# Mutating an antibody Fv against calpastatin

The target was calpastatin: MKSHNLERYISAQKSVYQTALGELKSGKKQSHWMWYIFPQIQGLGYTEISKRYAIEDLEEAAEYLQHRMLGPRLILLSHVLLSLETNDAHKIFGSPDDLKLKSCMTLFSHVPGADPVFELVLKKFFNGLKDHITLKILNLQNQN

The starting Fv, numbered sequentially along each chain: VH: QITLKESGPTLVKPTQTLTLTCTVSGFDTVNLLVHWIRQPPGKALEWLGVISLVVFRGYNAAFMSRLTITKDNSKNQVVLTMNNMDPVDTATYYCARDDIDDPDDFYWGQGTLVTVSS VL: DIQMTQSPSSLSASVGDRVTITCKASQDINKDAAWYQQKPGKAPKLLIYDASKRQTGVPDRFSGSGYGTDFTFTISSLQPEDIATYFCQQLYKMRQTFGQGTKLEIK

Predicted starting complex, target first:
Amino acid sequence: MKSHNLERYISAQKSVYQTALGELKSGKKQSHWMWYIFPQIQGLGYTEISKRYAIEDLEEAAEYLQHRMLGPRLILLSHVLLSLETNDAHKIFGSPDDLKLKSCMTLFSHVPGADPVFELVLKKFFNGLKDHITLKILNLQNQN
Amino acid sequence: QITLKESGPTLVKPTQTLTLTCTVSGFDTVNLLVHWIRQPPGKALEWLGVISLVVFRGYNAAFMSRLTITKDNSKNQVVLTMNNMDPVDTATYYCARDDIDDPDDFYWGQGTLVTVSS
Amino acid sequence: DIQMTQSPSSLSASVGDRVTITCKASQDINKDAAWYQQKPGKAPKLLIYDASKRQTGVPDRFSGSGYGTDFTFTISSLQPEDIATYFCQQLYKMRQTFGQGTKLEIK
Repeated sequence: MKSHNLERYISAQKSVYQTALGELKSGKKQSHWMWYIFPQIQGLGYTEISKRYAIEDLEEAAEYLQHRMLGPRLILLSHVLLSLETNDAHKIFGSPDDLKLKSCMTLFSHVPGADPVFELVLKKFFNGLKDHITLKILNLQNQN
Repeated sequence: QITLKESGPTLVKPTQTLTLTCTVSGFDTVNLLVHWIRQPPGKALEWLGVISLVVFRGYNAAFMSRLTITKDNSKNQVVLTMNNMDPVDTATYYCARDDIDDPDDFYWGQGTLVTVSS
Repeated sequence: DIQMTQSPSSLSASVGDRVTITCKASQDINKDAAWYQQKPGKAPKLLIYDASKRQTGVPDRFSGSGYGTDFTFTISSLQPEDIATYFCQQLYKMRQTFGQGTKLEIK
């Protein structure tokens, strides 16, 4: 049984989720929480923190969305982004966190039955373009 | 202080539609999930579905074809609609409030017994 | 769906006895298990959440333990008022699932 380490997200979010929500509502990320709040597929980063908080595969992404706390939080935060007047992810997140958002939304939009909000965020901030590297990683995993 | 109260008919005839309303005090729609759960007499609890503020609903696949859960935020109400009732649907119906940020914040209504018979 | 397999289905014990009920989840649910007491005609009453934490107002004789797939509920010294059905719940996923219950009776 793989991908049973969702506790890492639950523990990390305990101290940062309300700060992240408040900063996003104000339209500007001001502190360090990107890995815990908008996780990305494994294989994109080389730091220990990026590896620890990477989503292993689509199965773990699906478990994340089905989780009683983590799923609703990601959906809510994605709706907060849709409510902002700006369409410029760089103004909200800066670099490279704007690209981490793109990677996160790409990953979760590929979970079967995923909420349409993730594609709507891609449409609003990235002209509907997906993160090509995330798609490549997911395609390779699907080949086993 | 959190209260939940189910209201609606206690007797329905086979093939009729059941409508139950859950009125939820302290309605904070950001983190709130409202579940519908039933318990046939002498049997285990059976989850029917859930609704949240952020436009998602979840249903037990066994009931999807005849079950709808809706909400009216202005009235602090969540509504269960179940079509084509059958005597096997006789049960106590509960709504439950679930605050996803608080692990001890899962509160049950008193329940209402719904009997389905001719 | 996460199945919660509870045992035993019924139990007879004497006042003062230690009572143990177990629940096994079909997949790892971390600590996200709860235990309830239910008396006839009443709503379930939460006793234990997060596998091991007592809800406010719950007597010290009630306890829980476990992590992952195996969970245990214990009444350290059975009292007459503890006659009820007890069941577990998983709260790991948004879909709630419940054990089938243990009917506890006094000998």

All structures and binding effects described here came from structure prediction, and none was measured in a laboratory.

## The VH loops at target Arg68 and Leu76

The first candidate, VH D98N, was predicted to destabilize the complex severely. VH Asp98, in CDR-H3, had formed a salt bridge with target Arg68, and with asparagine there the Fv could not be placed reliably. Asparagine is about the same size but neutral, so the negative charge was probably what mattered. The starting design remained the incumbent.

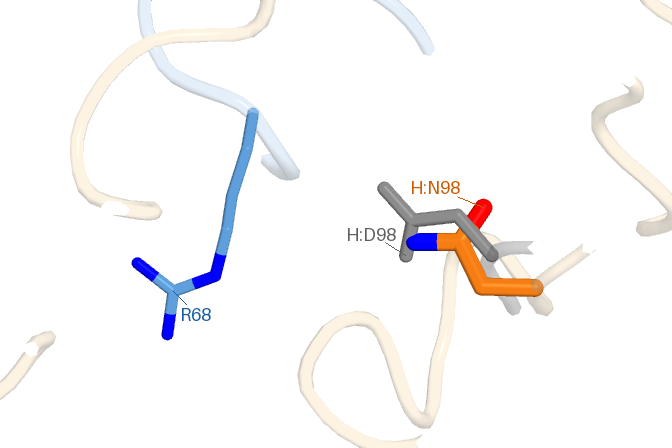
VH D98N beside target Arg68, with the old side chain in gray, the new one in orange and the target in blue. Each close-up shows one of several predicted models, with close polar atoms joined by dashes; only those that persist from model to model count as bonds in the text.

VH V54I, in CDR-H2, left predicted binding essentially unchanged. Valine and isoleucine both rested against target Leu76, so the extra carbon apparently added nothing useful, and valine stayed.

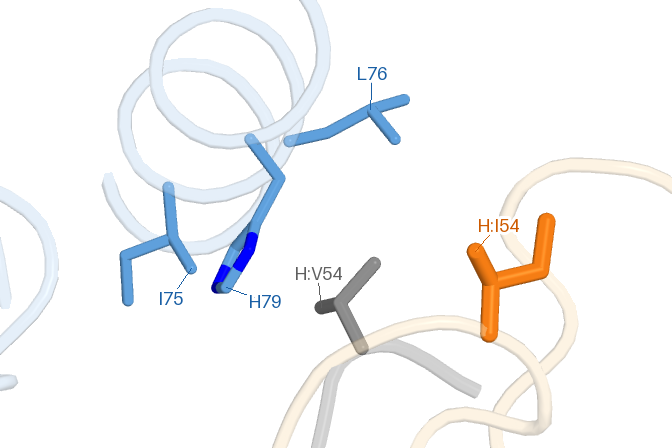
VH V54I with target Ile75, Leu76 and His79.

Combining VH F56P, D98P and D101A gave a far poorer predicted binder. VH Phe56 had no consistent contact, but VH Asp98 and Asp101 had formed salt bridges with target Arg68 and Arg73, respectively. No dependable binding mode emerged for the mutant. Losing VH Asp98 may have been enough, although the prolines could also have distorted their loops.

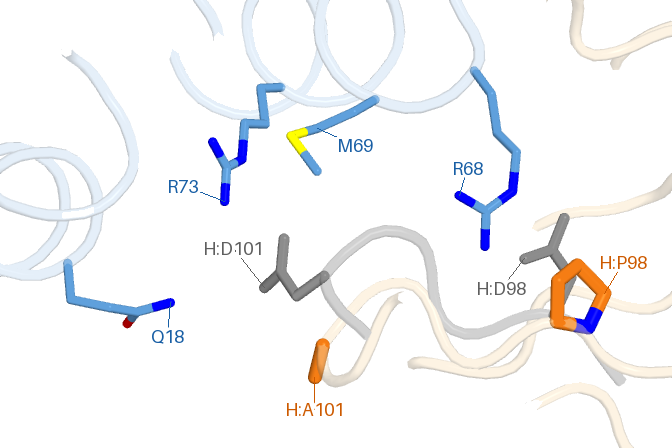
VH D101A and D98P, overlaid on the earlier design's pose, with target Gln18, Arg68, Met69 and Arg73.

With VH V54N, the Fv was neither a better nor a poorer predicted binder, and the incumbent stood. Asparagine only grazed target Leu76, where valine had sat snugly. Since both a larger and a polar side chain were tolerated, this hydrophobic contact seemed to contribute little.

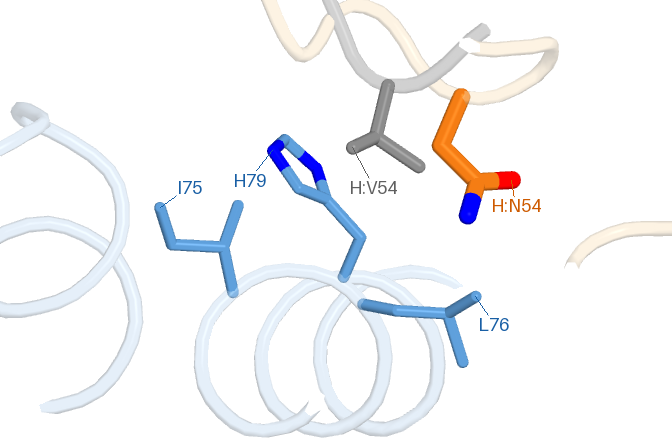
VH V54N near target Ile75, Leu76 and His79.

## Around target Tyr17, His67 and Pro72

VH D101N together with VL Y92W was predicted to stabilize the complex. VH Asn101 gave up the aspartate's salt bridge to target Arg73 and lay against target Tyr17 and Gln18. In CDR-L3, VL Trp92 kept the tyrosine's contact with target His67 and its backbone hydrogen bond with target Arg68, while also reaching target Leu6 and Ile10.

Elsewhere, VH Asn31 gained a hydrogen bond to target Tyr17, VH Leu33 met target Pro72, and VH Val54 met target His79. The larger indole ring plausibly suited the hydrophobic patch it now covered, but neither mutation was tried alone, so the credit could not be divided. Both entered the incumbent.

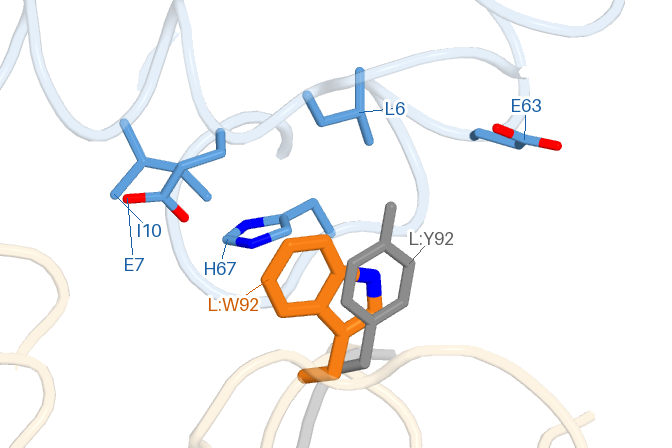
VL Y92W with target Leu6, Glu7, Ile10, Glu63 and His67.

VL M94I made a better predicted binder and was carried forward. Methionine had touched target Arg68 and Pro72 while its backbone hydrogen-bonded to that of target Gln66. Isoleucine preserved all of this and added packing against Gln66, and VH Asp98 settled against its arginine partner. A branched, less flexible side chain may have fitted this target loop more neatly.

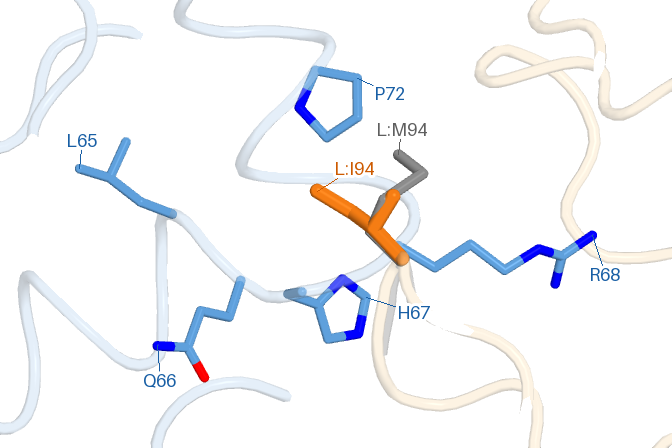
VL M94I among target Leu65, Gln66, His67, Arg68 and Pro72.

Predicted stability hardly moved with VH F56W. In the incumbent, this CDR-H2 phenylalanine now touched target Ile75, and tryptophan extended the contact to target Pro72. The wider footprint brought no clear benefit, so the candidate was not adopted.

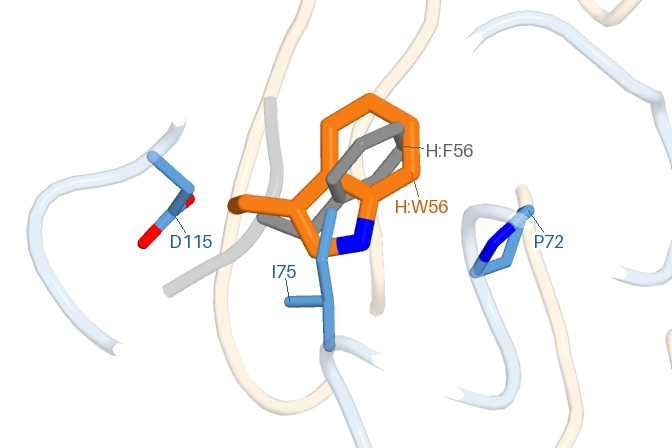
VH F56W with target Pro72, Ile75 and Asp115.

The pair VH N101Y and VL W92H was predicted to destabilize the complex. VH Tyr101 stayed against target Tyr17 and Gln18, hydrogen-bonded to the backbone of target Lys14, and bonded through its own backbone to target Arg73. VL His92 kept the backbone bond with target Arg68 but lost the tryptophan's packing against target Leu6, Ile10 and His67. That loss may have outweighed the new polar contacts, though the two mutations were not separated.

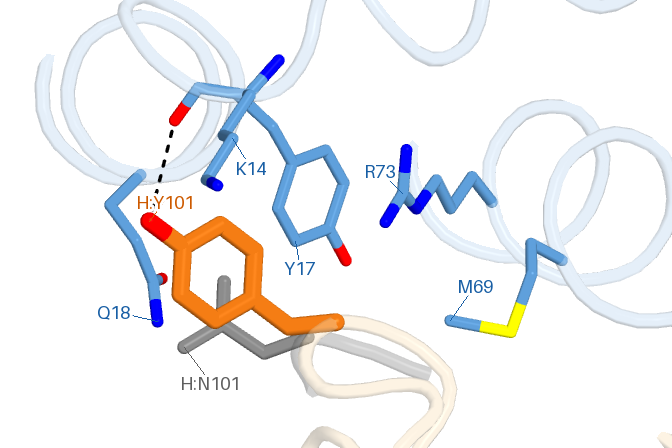
VH N101Y with target Lys14, Tyr17, Gln18, Met69 and Arg73.

VH F56Y with VL I94V produced a comparable predicted binder, leaving the incumbent in place. VH Tyr56 added target Pro72 to the existing contact with target Ile75. The shorter VL Val94 lost its packing against target Gln66 but retained the backbone bond and the contacts with target Arg68 and Pro72. VL Asn30 also gained a hydrogen bond to target Glu7. These conservative mutations may each have been neutral, or may have offset one another.

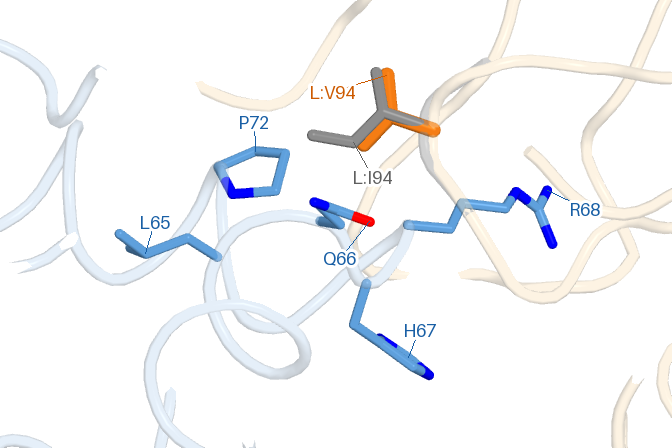
VL I94V beside target Leu65, Gln66, His67, Arg68 and Pro72.

## CDR-H3 and CDR-L3 at target Arg68

A candidate carrying VH V54L, D98F and I100V was predicted to destabilize the complex greatly. VH Leu54 still met target Leu76, but VH Phe98 could form no salt bridge and scarcely reached target Arg68. VH Ile100 had lain against target Pro72 and Arg73, with a backbone hydrogen bond to the latter, whereas valine touched target Arg68 instead. VH Asn31 lost its bond to target Tyr17, and VH Asn101 left target Gln18. Given the D98N result, the missing charge was the likeliest cause, though it was not isolated here.

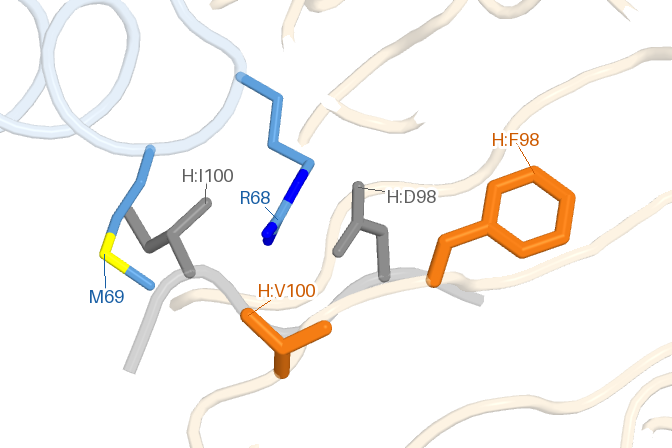
VH I100V and D98F with target Arg68 and Met69, the old binder overlaid on the new pose.

VL L91N yielded a poorer predicted binder. Leucine had rested against target Arg68, and asparagine kept that contact and added a hydrogen bond. Further bonds appeared from the VH Asp99 backbone to target Arg68, from VH Asn101 to target Arg73, and from VL Asn30 to target Glu7.

However, VH Asn31 lost its bond to target Tyr17, VH Leu33 left target Pro72, and the VH Ile100 backbone released target Arg73. The interface seemed to have shifted, and because polar groups must shed water to pair up, the new bonds may have been worth little.

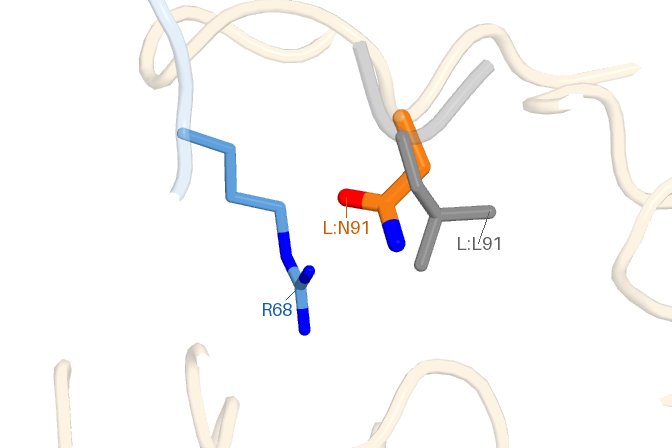
VL L91N next to target Arg68.

Pairing VH F106E with VL I94T gave a much poorer predicted binder. VH Phe106 had only brushed target Arg68, and glutamate found no lasting partner despite its complementary charge. VL Thr94 kept the backbone bond but lost the packing against target Gln66, Arg68 and Pro72, the last two of which the similarly sized valine had retained.

The packing of VH Asp98 against target Arg68 and of VH Asn101 against target Gln18 also went, as did the VH Ile100 backbone bond. New hydrogen bonds from VH Asn101 to target Arg73 and from VL Asn30 to target Glu7 did not compensate. Added polarity at either mutated site could have been responsible.

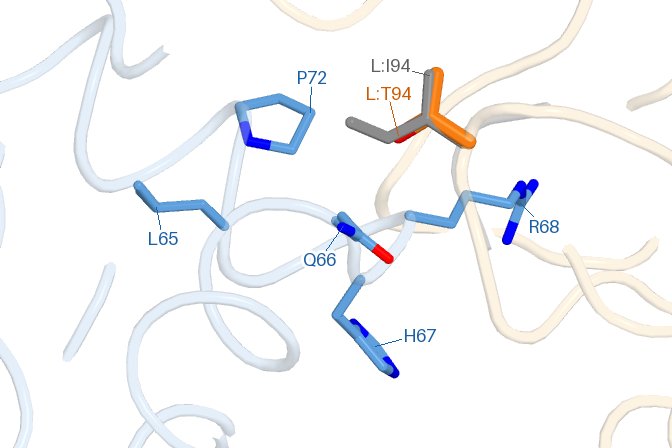
VL I94T with target Leu65, Gln66, His67, Arg68 and Pro72.

VH D105T plus F106S was predicted to destabilize the complex. Both original residues had marginal contact with target Arg68, and neither replacement engaged the target consistently. VH Pro103 moved against that arginine and VH Asn101 bonded to target Arg73, while the VH Asn31, Leu33 and Ile100 interactions lost with VL L91N disappeared again. This end of CDR-H3 may therefore have acted indirectly, by supporting the loop's shape.

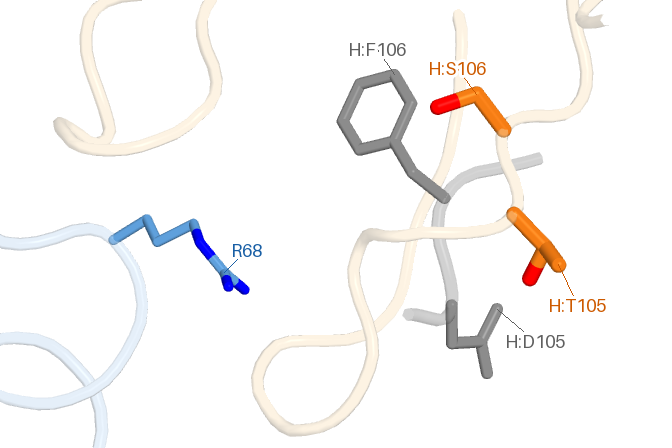
VH D105T and F106S near target Arg68.

Introducing VH F106L and VL L91Y made the Fv a poorer predicted binder. VH Leu106 lost the phenylalanine's faint contact with target Arg68. VL Tyr91 stayed against that arginine and added a backbone hydrogen bond to it, and VH Pro103 touched it too. The arginine's salt bridge switched from VH Asp98 to VL Asp32, while VH Asn101 left target Gln18. The substitute bridge may have been an unequal trade, although either mutation could have caused the decline.

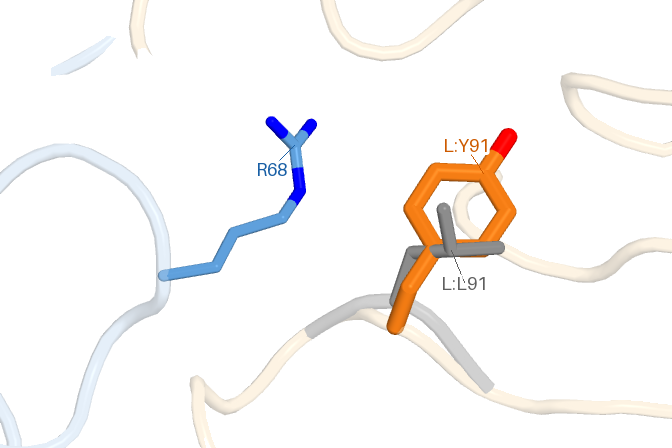
VL L91Y alongside target Arg68.

## Contacts at target Tyr17, Gln66, Arg68 and His79

In CDR-H1, VH N31S was predicted to destabilize the complex. Asparagine had hydrogen-bonded to target Tyr17, whereas serine made no persistent contact, and VH Asn101 came away from target Tyr17 and Gln18 as well. Serine was probably too short to make a bond that helped hold both loops against this helix.

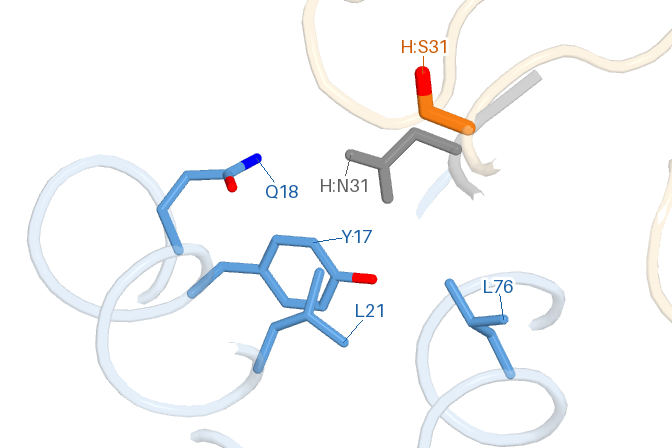
VH N31S with target Tyr17, Gln18, Leu21 and Leu76.

VL L91I resulted in a poorer predicted binder. Isoleucine hardly reached target Arg68, against which leucine had rested. VH Leu33 lost target Pro72, and VH Ile100 lost both its packing and its backbone bond with target Arg73, although the VH Asp99 backbone bonded to target Arg68 and VH Asn101 to target Arg73. Since the two side chains are isomers, shape seemed to matter here beyond hydrophobicity. The incumbent was still the design made with VL M94I.

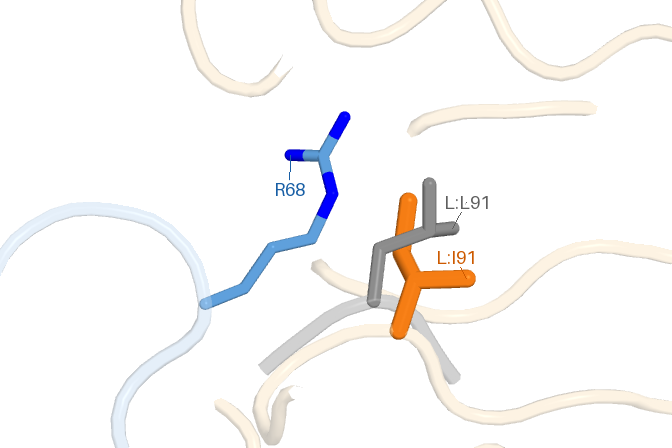
VL L91I beside target Arg68.

Together, VH V55P, VH F56W and VL K93R were predicted to stabilize the complex, and all three were kept. VH Pro55 touched target His79 as valine had, and VH Trp56 covered target Pro72 as well as Ile75. VL Arg93 reproduced the lysine's hydrogen bond and packing with target Gln66. Because VH F56W alone had been neutral, the contacts did not readily explain the gain. Proline may have stiffened CDR-H2 in a useful shape, but no candidate tested that separately.

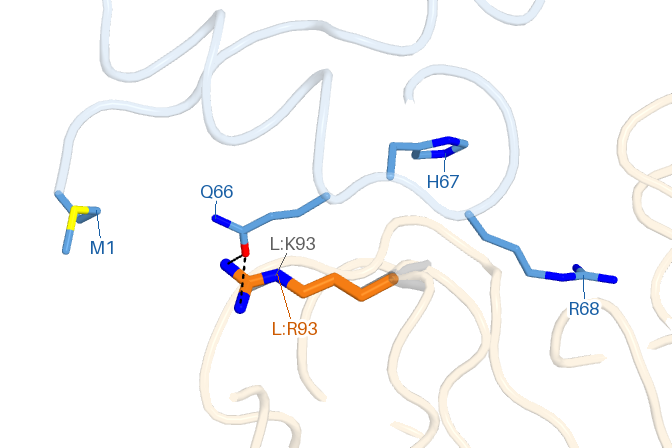
VL K93R with target Met1, Gln66, His67 and Arg68.

## The whole interface

The best design overall was: VH: QITLKESGPTLVKPTQTLTLTCTVSGFDTVNLLVHWIRQPPGKALEWLGVISLVPWRGYNAAFMSRLTITKDNSKNQVVLTMNNMDPVDTATYYCARDDINDPDDFYWGQGTLVTVSS VL: DIQMTQSPSSLSASVGDRVTITCKASQDINKDAAWYQQKPGKAPKLLIYDASKRQTGVPDRFSGSGYGTDFTFTISSLQPEDIATYFCQQLWRIRQTFGQGTKLEIK

It carried VH V55P, F56W and D101N with VL Y92W, K93R and M94I. It was a far better predicted binder than the starting Fv, and its interface was modelled with confidence.

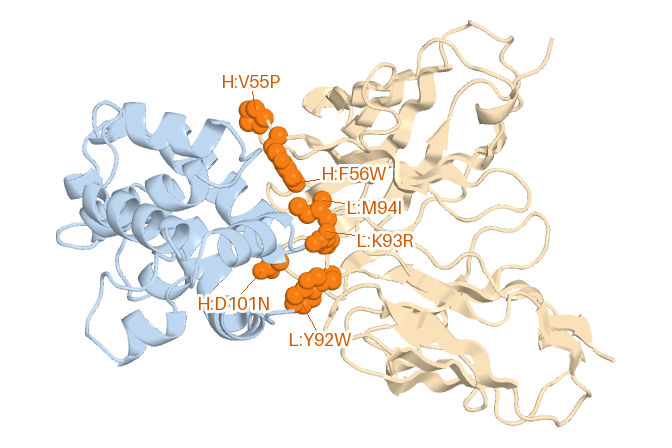
The final complex, with the target in pale blue, the binder in pale orange and side chains that differ from the start as orange spheres.

The predictions favored a binder organized around target Arg68, with a negatively charged aspartate at VH 98 and leucine at VL 91. Along CDR-L3, they favored backbone hydrogen bonds to target Gln66 and Arg68, supported by a branched hydrophobic residue at VL 94 and probably a large aromatic one at VL 92. On the target helices, the preferred arrangement put VH Asn31 and Asn101 at target Tyr17, and VH Ile100 at target Pro72 and Arg73. VH 54 was tolerant and VH 56 accepted different aromatics, while VH Pro55, VH Trp56 and VL Arg93 were favored only as a set.

The changes to avoid, by these predictions, were removing the charge at VH 98, shortening VH Asn31 and replacing VL Leu91. Combined mutations also cautioned against a polar residue at VL 94 and against altering VH Asp105 or Phe106. Extra hydrogen bonds were repeatedly a poor trade when they came at the cost of established packing.